The target is the group 1 truncated hemoglobin GlbN of Mycobacterium tuberculosis.

Target sequence: MGLLSRLRKREPISIYDKIGGHEAIEVVVEDFYVRVLADDQLSAFFSGTNMSRLKGKQVEFFAAALGGPEPYTGAPMKQVHQGRGITMHHFSLVAGHLADALTAAGVPSETITEILGVIAPLAVDVTSGESTTAPV

Starting nanobody, numbered sequentially along the chain: QGQLVESGGGLVQPGGSLRLSCADAGDISRYPFTAWYRQAPGKERELVARIIGDAITDYADFVKGRFTISRDNAKSTLYLQMNSLKPEDTAMYYCARSRTPSAGAAYWGQGTRVTVSA

Predicted starting complex, target first:
């Protein structure tokens, strides 16, 4: 069932469709990783990483999470992130960079809050251990 | 701009509960980052809890499960449920909102006083 058919049947528009589909997600993911790699609290997690491949998997993941038609073909989030020492503080920084990238792409604040609500359950799978805010 | 108005503070005995509210006259849904801070006399302002969107929560270590942050975007309101209150929780409590995680970019309320004493 295509997008036009869903609209004629008054089905809810997915977040994916609201923000401009696959192309919009590619733009957001590119900008997101520019911001993340510039953040000294986060950049070390990506040392030695093939960023081109990572961005491709993140586009797949983000598209699927927001209700896009494409399947996510990567490993489960917990498996990919376990043992990396990612804290809730790091997760909150990542959420901030995502919010900034979505804002730069013209996504309304209400939709950004909705997207962060979709991403929030990943904190369980991504973080390793106690949620602690280190002094900054 | 807009204004943040805290309420729900007061005098309470140790072990008691209070619920703080922070009403945003604007639209709180435009600010992914909202938080409660506190400042005791002679001390620096410190983070108590933050919530990103309406679900990603982060608590200061001293909270130890006693407080719960939440927000209701439809009511444009941020909450802090405070249980098992201790004298060391005595402080002015401030809410803040921001488009970024940085407290330096945040707008702050004027605060509500919480006093925990016999």
């Amino acid at each position: 069932m295509g997008l036009l058919s869903r609209l004629r049947k008054r089905e809810p528009i997915s977040i994916y469709d609201k923000i401009g589909g696959h192309e919009a997600i590619e733009v957001v993911v590119e900008d997101f990783y520019v911001r993340v790699l510039a953040d000294d609290q986060l950049s070390a997690f990506f040392s030695g990483t093939n960023m081109s491949r990572l961005k491709g998997k993140q586009v797949e993941f983000f598209a699927a999470a927001l209700g896009g038609p494409e399947p996510y073909t990567g490993a489960p989030m917990k498996q990919v992130h376990q043992g990396r020492g990612i804290t809730m503080h790091h997760f909150s920084l990542v959420a901030g960079h995502l919010a900034d990238a979505l804002t730069a792409a013209g996504v309304p604040s209400e939709t950004i809050t909705e997207i962060l609500g979709v991403i929030a359950p990943l904190a369980v799978d991504v973080t390793s251990g106690e949620s602690t805010t280190a002094p900054v | 701009q807009g204004q943040l108005v805290e309420s729900g503070g007061g005098l309470v005995q140790p072990g008691g509960s209070l619920r703080l509210s922070c009403a945003d006259a604007g639209d709180i849904s435009r600010y992914p980052f909202t938080a409660w801070y506190r400042q005791a006399p002679g001390k620096e302002r410190e983070l108590v809890a933050r919530i990103i969107g309406d679900a990603i929560t982060d608590y200061a270590d001293f909270v130890k499960g006693r407080f719960t942050i939440s927000r209701d975007n439809a009511k444009s309101t941020l909450y802090l449920q405070m249980n098992s209150l201790k004298p060391e929780d005595t402080a002015m409590y401030y809410c803040a909102r921001s488009r970024t995680p940085s407290a330096g970019a945040a707008y702050w309320g004027q605060g509500t006083r919480v006093t925990v004493s016999a």

All structures and mutational effects described here come from computation, and none has been measured experimentally.

## Design 1: position 100

Mutating T to R at position 100, in the binder's CDR3, is predicted to destabilize the complex slightly. Neither version can be placed reliably on the target, so no contact explains the difference. The starting sequence remains the working design.

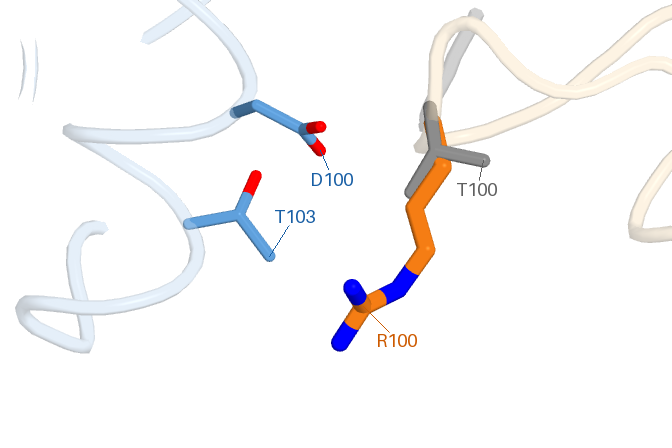
T (gray) to R (orange) at position 100, with target D100 and T103 (blue) and the old binder overlaid on the new pose. These views use one predicted model apiece and draw its polar contacts as dashes; a bond that most other predictions lack is treated as absent in the text.

## Design 2: position 58

The mutation D to T at position 58, in CDR2, is inferior by the score and is dropped. It removes a negative charge, but the binding geometry is uncertain with either residue.

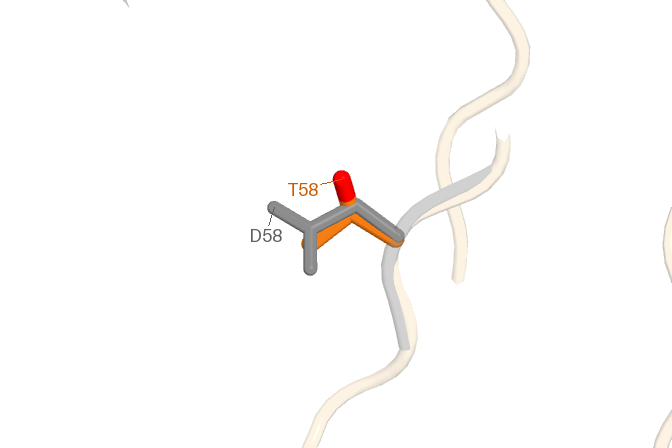
D to T at position 58, with the old binder overlaid on the new pose and no target residue near enough to draw.

## Design 3: position 100

Changing T to L at position 100 is predicted to destabilize the complex. A hydrophobic side chain does no more than arginine to settle the binder's orientation, and threonine stays.

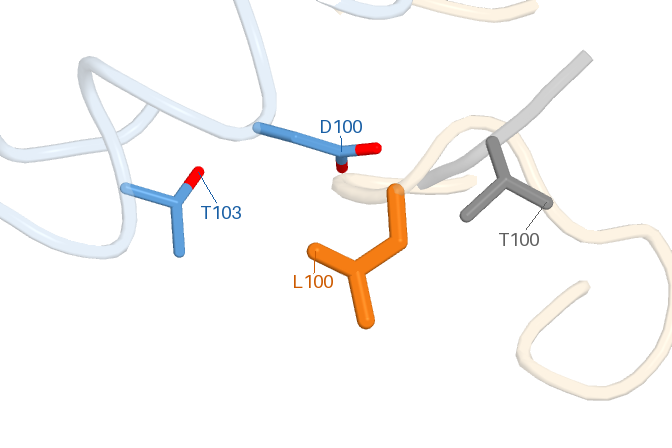
T to L at binder position 100, with target D100 and T103.

## Design 4: position 32

In CDR1, P to L at position 32 gives an inferior score and is set aside. Leucine lifts proline's restriction on the backbone, but the models remain too uncertain to assign contacts.

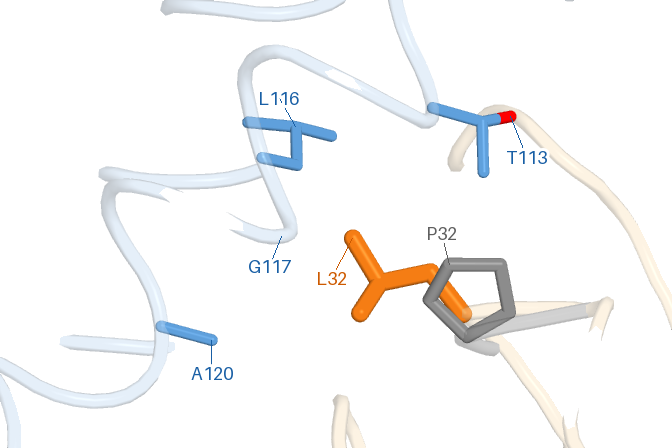
P to L at position 32, with target T113, L116, G117 and A120 and the old binder superposed on the new pose.

## Design 5: position 99

The CDR3 mutation R to W at position 99 is predicted to destabilize the complex. Trading a positive charge for a large aromatic ring leaves the binding mode unresolved, and arginine is retained.

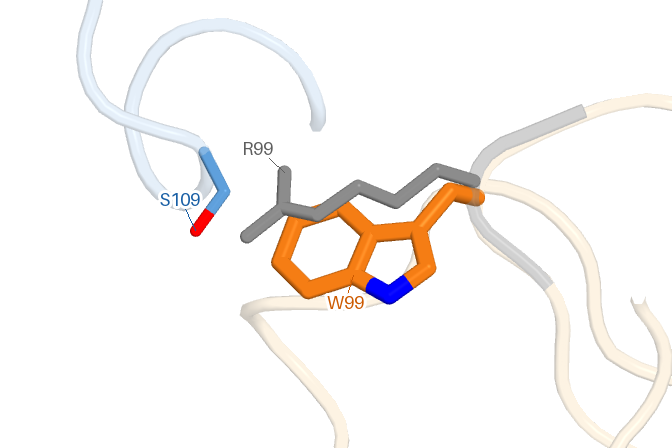
R to W at position 99, with target S109.

## Design 6: position 27

With D to K at position 27, the score is essentially unchanged. This charge reversal in CDR1 yields no dependable placement either, so the working design is still the starting sequence.

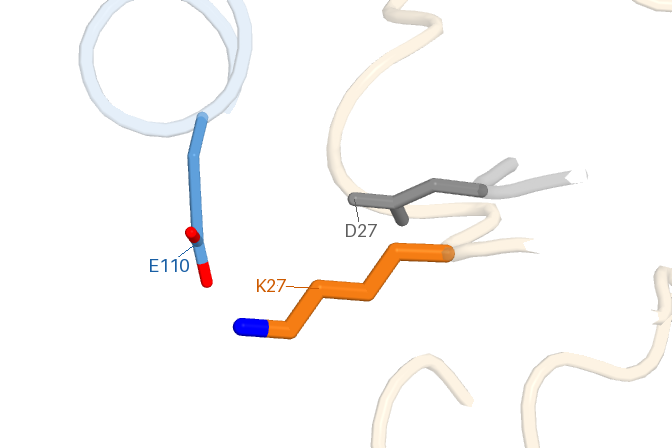
D to K at position 27, with target E110.

## Design 7: position 101

Mutating P to S at position 101, in CDR3, is predicted to stabilize the complex greatly. The previously ill-defined complex now has a clear geometry, in which binder S101 hydrogen-bonds to target D100 through both backbone and side chain. Proline has neither an amide hydrogen nor a hydroxyl to offer a carboxylate, so these new donors probably account for the gain, perhaps helped by a freer loop. S101 enters the working design.

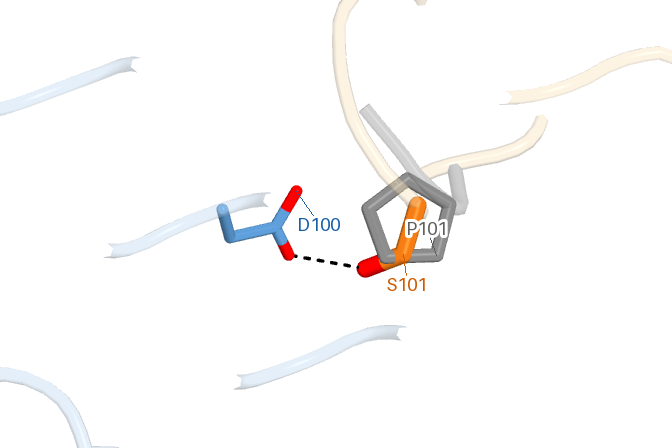
P to S at position 101, with target D100 and the old binder overlaid on the new pose.

## Design 8: position 33

The CDR1 mutation F to Y at position 33 is inferior by the score. Binder F33 lies against target G96, A99 and D100. Tyrosine keeps the packing with G96 and A99 and forms hydrogen bonds to D100 and the G96 backbone. Elsewhere, the binder's S29 backbone switches from target S109 to T113, its R30 backbone takes up S109, and its I56 reaches target I119, while its I52 loses target A95. Accommodating the hydroxyl may shift the interface at a cost that the new bonds do not repay. F33 is kept.

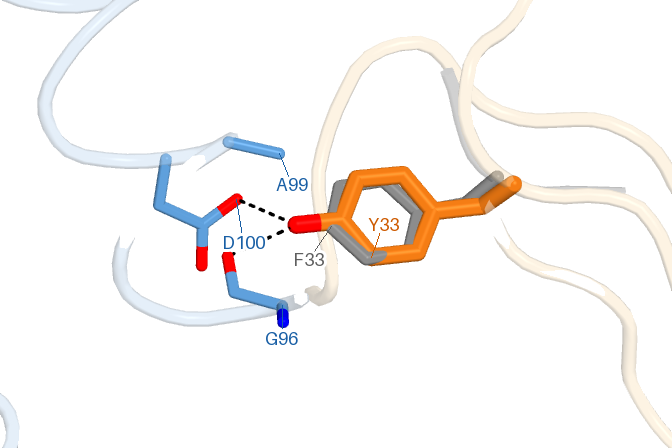
F to Y at position 33, with target G96, A99 and D100.

## Design 9: positions 55 and 103

Together, A to S at position 55 and A to S at position 103 are predicted to stabilize the complex. In CDR2, A55 only grazes target A120, whereas serine also brushes L116 and G117. Binder residue 103, in CDR3, has no persistent target contact in either form. Position 55 is thus the likelier contributor, although this comparison cannot separate the two. Both serines join the working design.

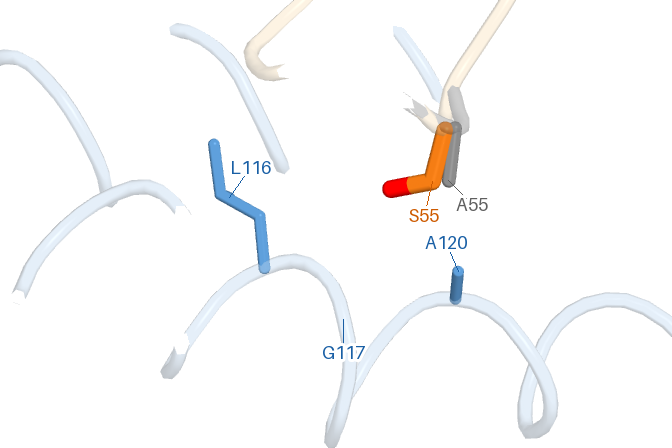
A to S at position 55, with target L116, G117 and A120.

## Design 10: position 55

Reverting S to A at position 55, with binder S103 in place, gives an inferior score. The light contacts with target L116 and G117 disappear, leaving only A120. Target S109 also exchanges its hydrogen bond to the binder's S29 backbone for bonds to binder R99 and the R30 backbone. Serine therefore appears useful in this background, possibly by helping to seat CDR2, and it stays.

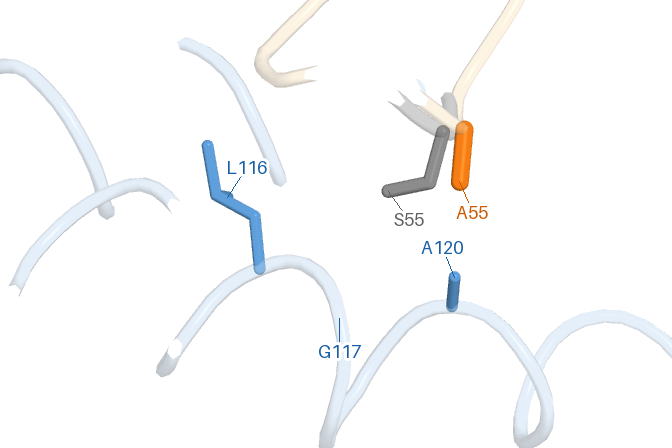
S to A at position 55, with target L116, G117 and A120.

## Design 11: position 32

A slight stabilization is predicted for P to N at position 32. Proline makes only glancing contact with target T103, while asparagine hydrogen-bonds to it and rests against target I112. The small polar amide seems suited to the threonine hydroxyl, though the loss of packing between binder I52 and target L116 may limit the benefit. Leucine was tried here before the binder had a defined orientation, so it offers no direct comparison. N32 is carried into the working design.

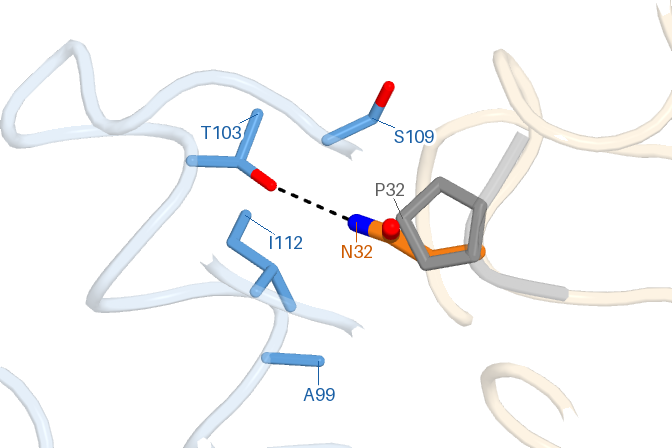
P to N at position 32, with target A99, T103, S109 and I112.

## Design 12: positions 53 and 58

Combining G to Y at position 53 with D to N at position 58 is predicted to destabilize the complex severely. Binder G53 skims target T113 and L116, whereas tyrosine presses against both and against G117. Binder D58 packs against and hydrogen-bonds to target H89 and S92, and asparagine retains all but the bond to S92. In CDR1, N32 moves from target T103 and I112 to T113 and L116, and S29 loses its bond to target S109. Either added bulk or lost charge in CDR2 could be responsible, and neither mutation is adopted.

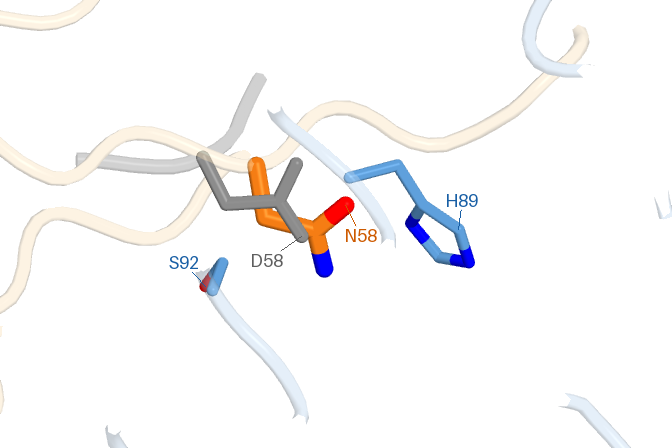
D to N at position 58, with target H89 and S92.

## Design 13: position 55

Repeating S to A at position 55, now alongside binder N32, leaves the score about level. Alanine again touches only target A120. Binder N32 trades its hydrogen bond with target T103 for bonds to T113 and the S109 backbone, binder F33 loses target D100, and binder R50 loses its bond to the target's S92 backbone. The advantage of serine seems to depend on the surrounding sequence. The working design keeps S55.

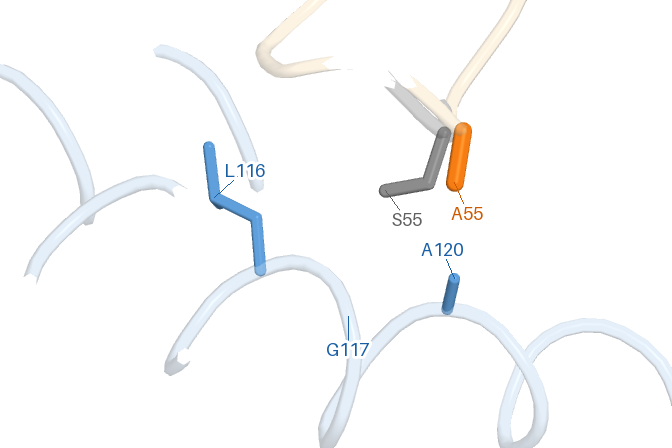
S to A at position 55, shown with target L116, G117 and A120.

## Design 14: positions 52 and 55

The CDR2 pair I to Y at position 52 and S to L at position 55 is far inferior by the score. Tyrosine keeps isoleucine's contact with target S92 but exchanges A95 for G96, and leucine sits against A120 without serine's light contacts to L116 and G117. Binder N32 leaves target T103 for S109, binder R30 replaces S29 in bonding to that serine, and binder F33 loses target D100. The larger side chains may fit poorly over these small helical residues, but their effects cannot be separated. Both are discarded.

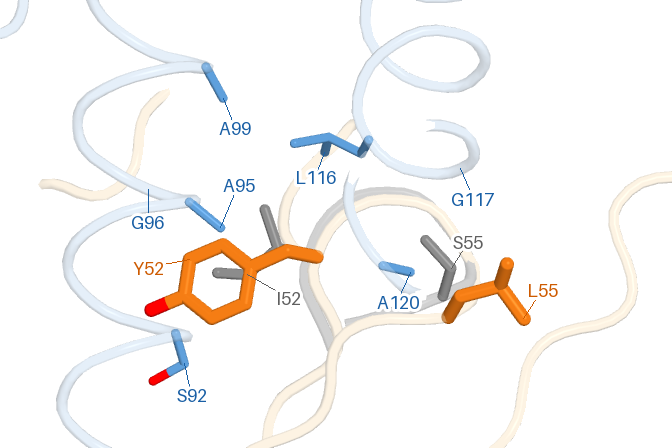
I to Y at position 52 and S to L at position 55, with target residues including S92, A95, G96 and A120.

## Design 15: position 54

Changing D to L at position 54, in CDR2, has no appreciable effect on predicted stability. Leucine packs against target T113, which aspartate scarcely reaches. Meanwhile, binder N32 moves from target T103 and I112 to T113 and the S109 backbone, and binder S29 loses its bond to S109. Gains and losses may cancel, and D54 remains.

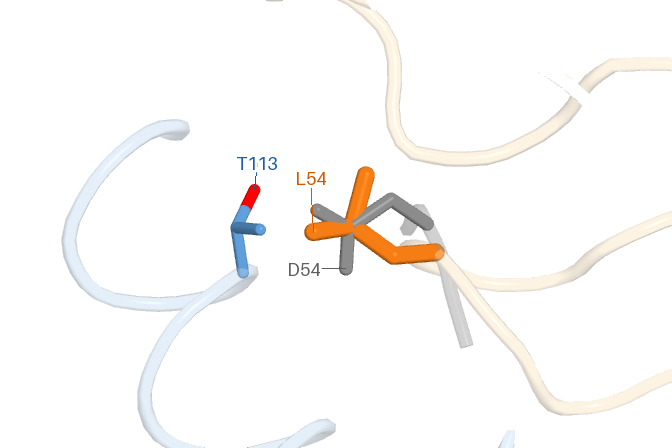
D to L at position 54, with target T113.

## What the predictions favor

The best sequence is design 11, which is far superior to the start by the score. It carries P to N at position 32, P to S at position 101, and A to S at positions 55 and 103.

Final sequence: QGQLVESGGGLVQPGGSLRLSCADAGDISRYNFTAWYRQAPGKERELVARIIGDSITDYADFVKGRFTISRDNAKSTLYLQMNSLKPEDTAMYYCARSRTSSSGAAYWGQGTRVTVSA

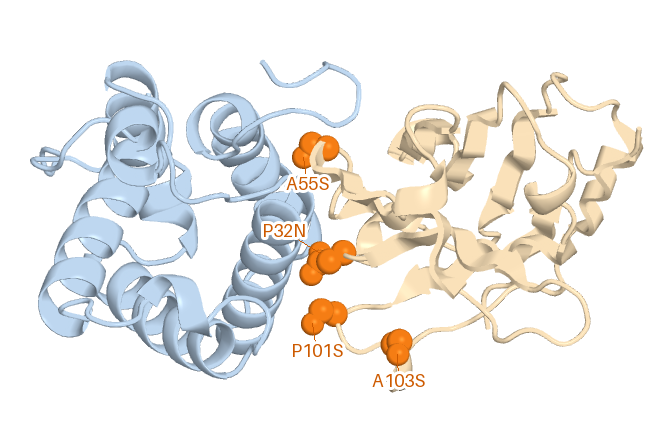
The final complex, with the target pale blue, the binder pale orange and the mutated side chains as orange spheres.

On this helical surface, the predictions most clearly favor a residue at binder position 101 that can donate backbone and side-chain hydrogen bonds to target D100, as serine does. In CDR1, they prefer phenylalanine to tyrosine at position 33, over target G96 and A99, and slightly prefer asparagine to proline at position 32, beside target T103. The binder's S29 backbone adds a bond to target S109.

In CDR2, aliphatic I52 and I56 cover target S92 and A95, with I56 extending to F91, L116 and A120. The binder's charged R50 and D58 hydrogen-bond to target S92, and D58 also to H89, although these roles rest on modelled contacts alone. A small residue suits position 55, where serine equals or exceeds alanine.

The predictions disfavor proline at position 101 and both paired mutations that add bulk to CDR2. Extra hydrogen bonds or packing do not reliably improve predicted stability when existing contacts are displaced.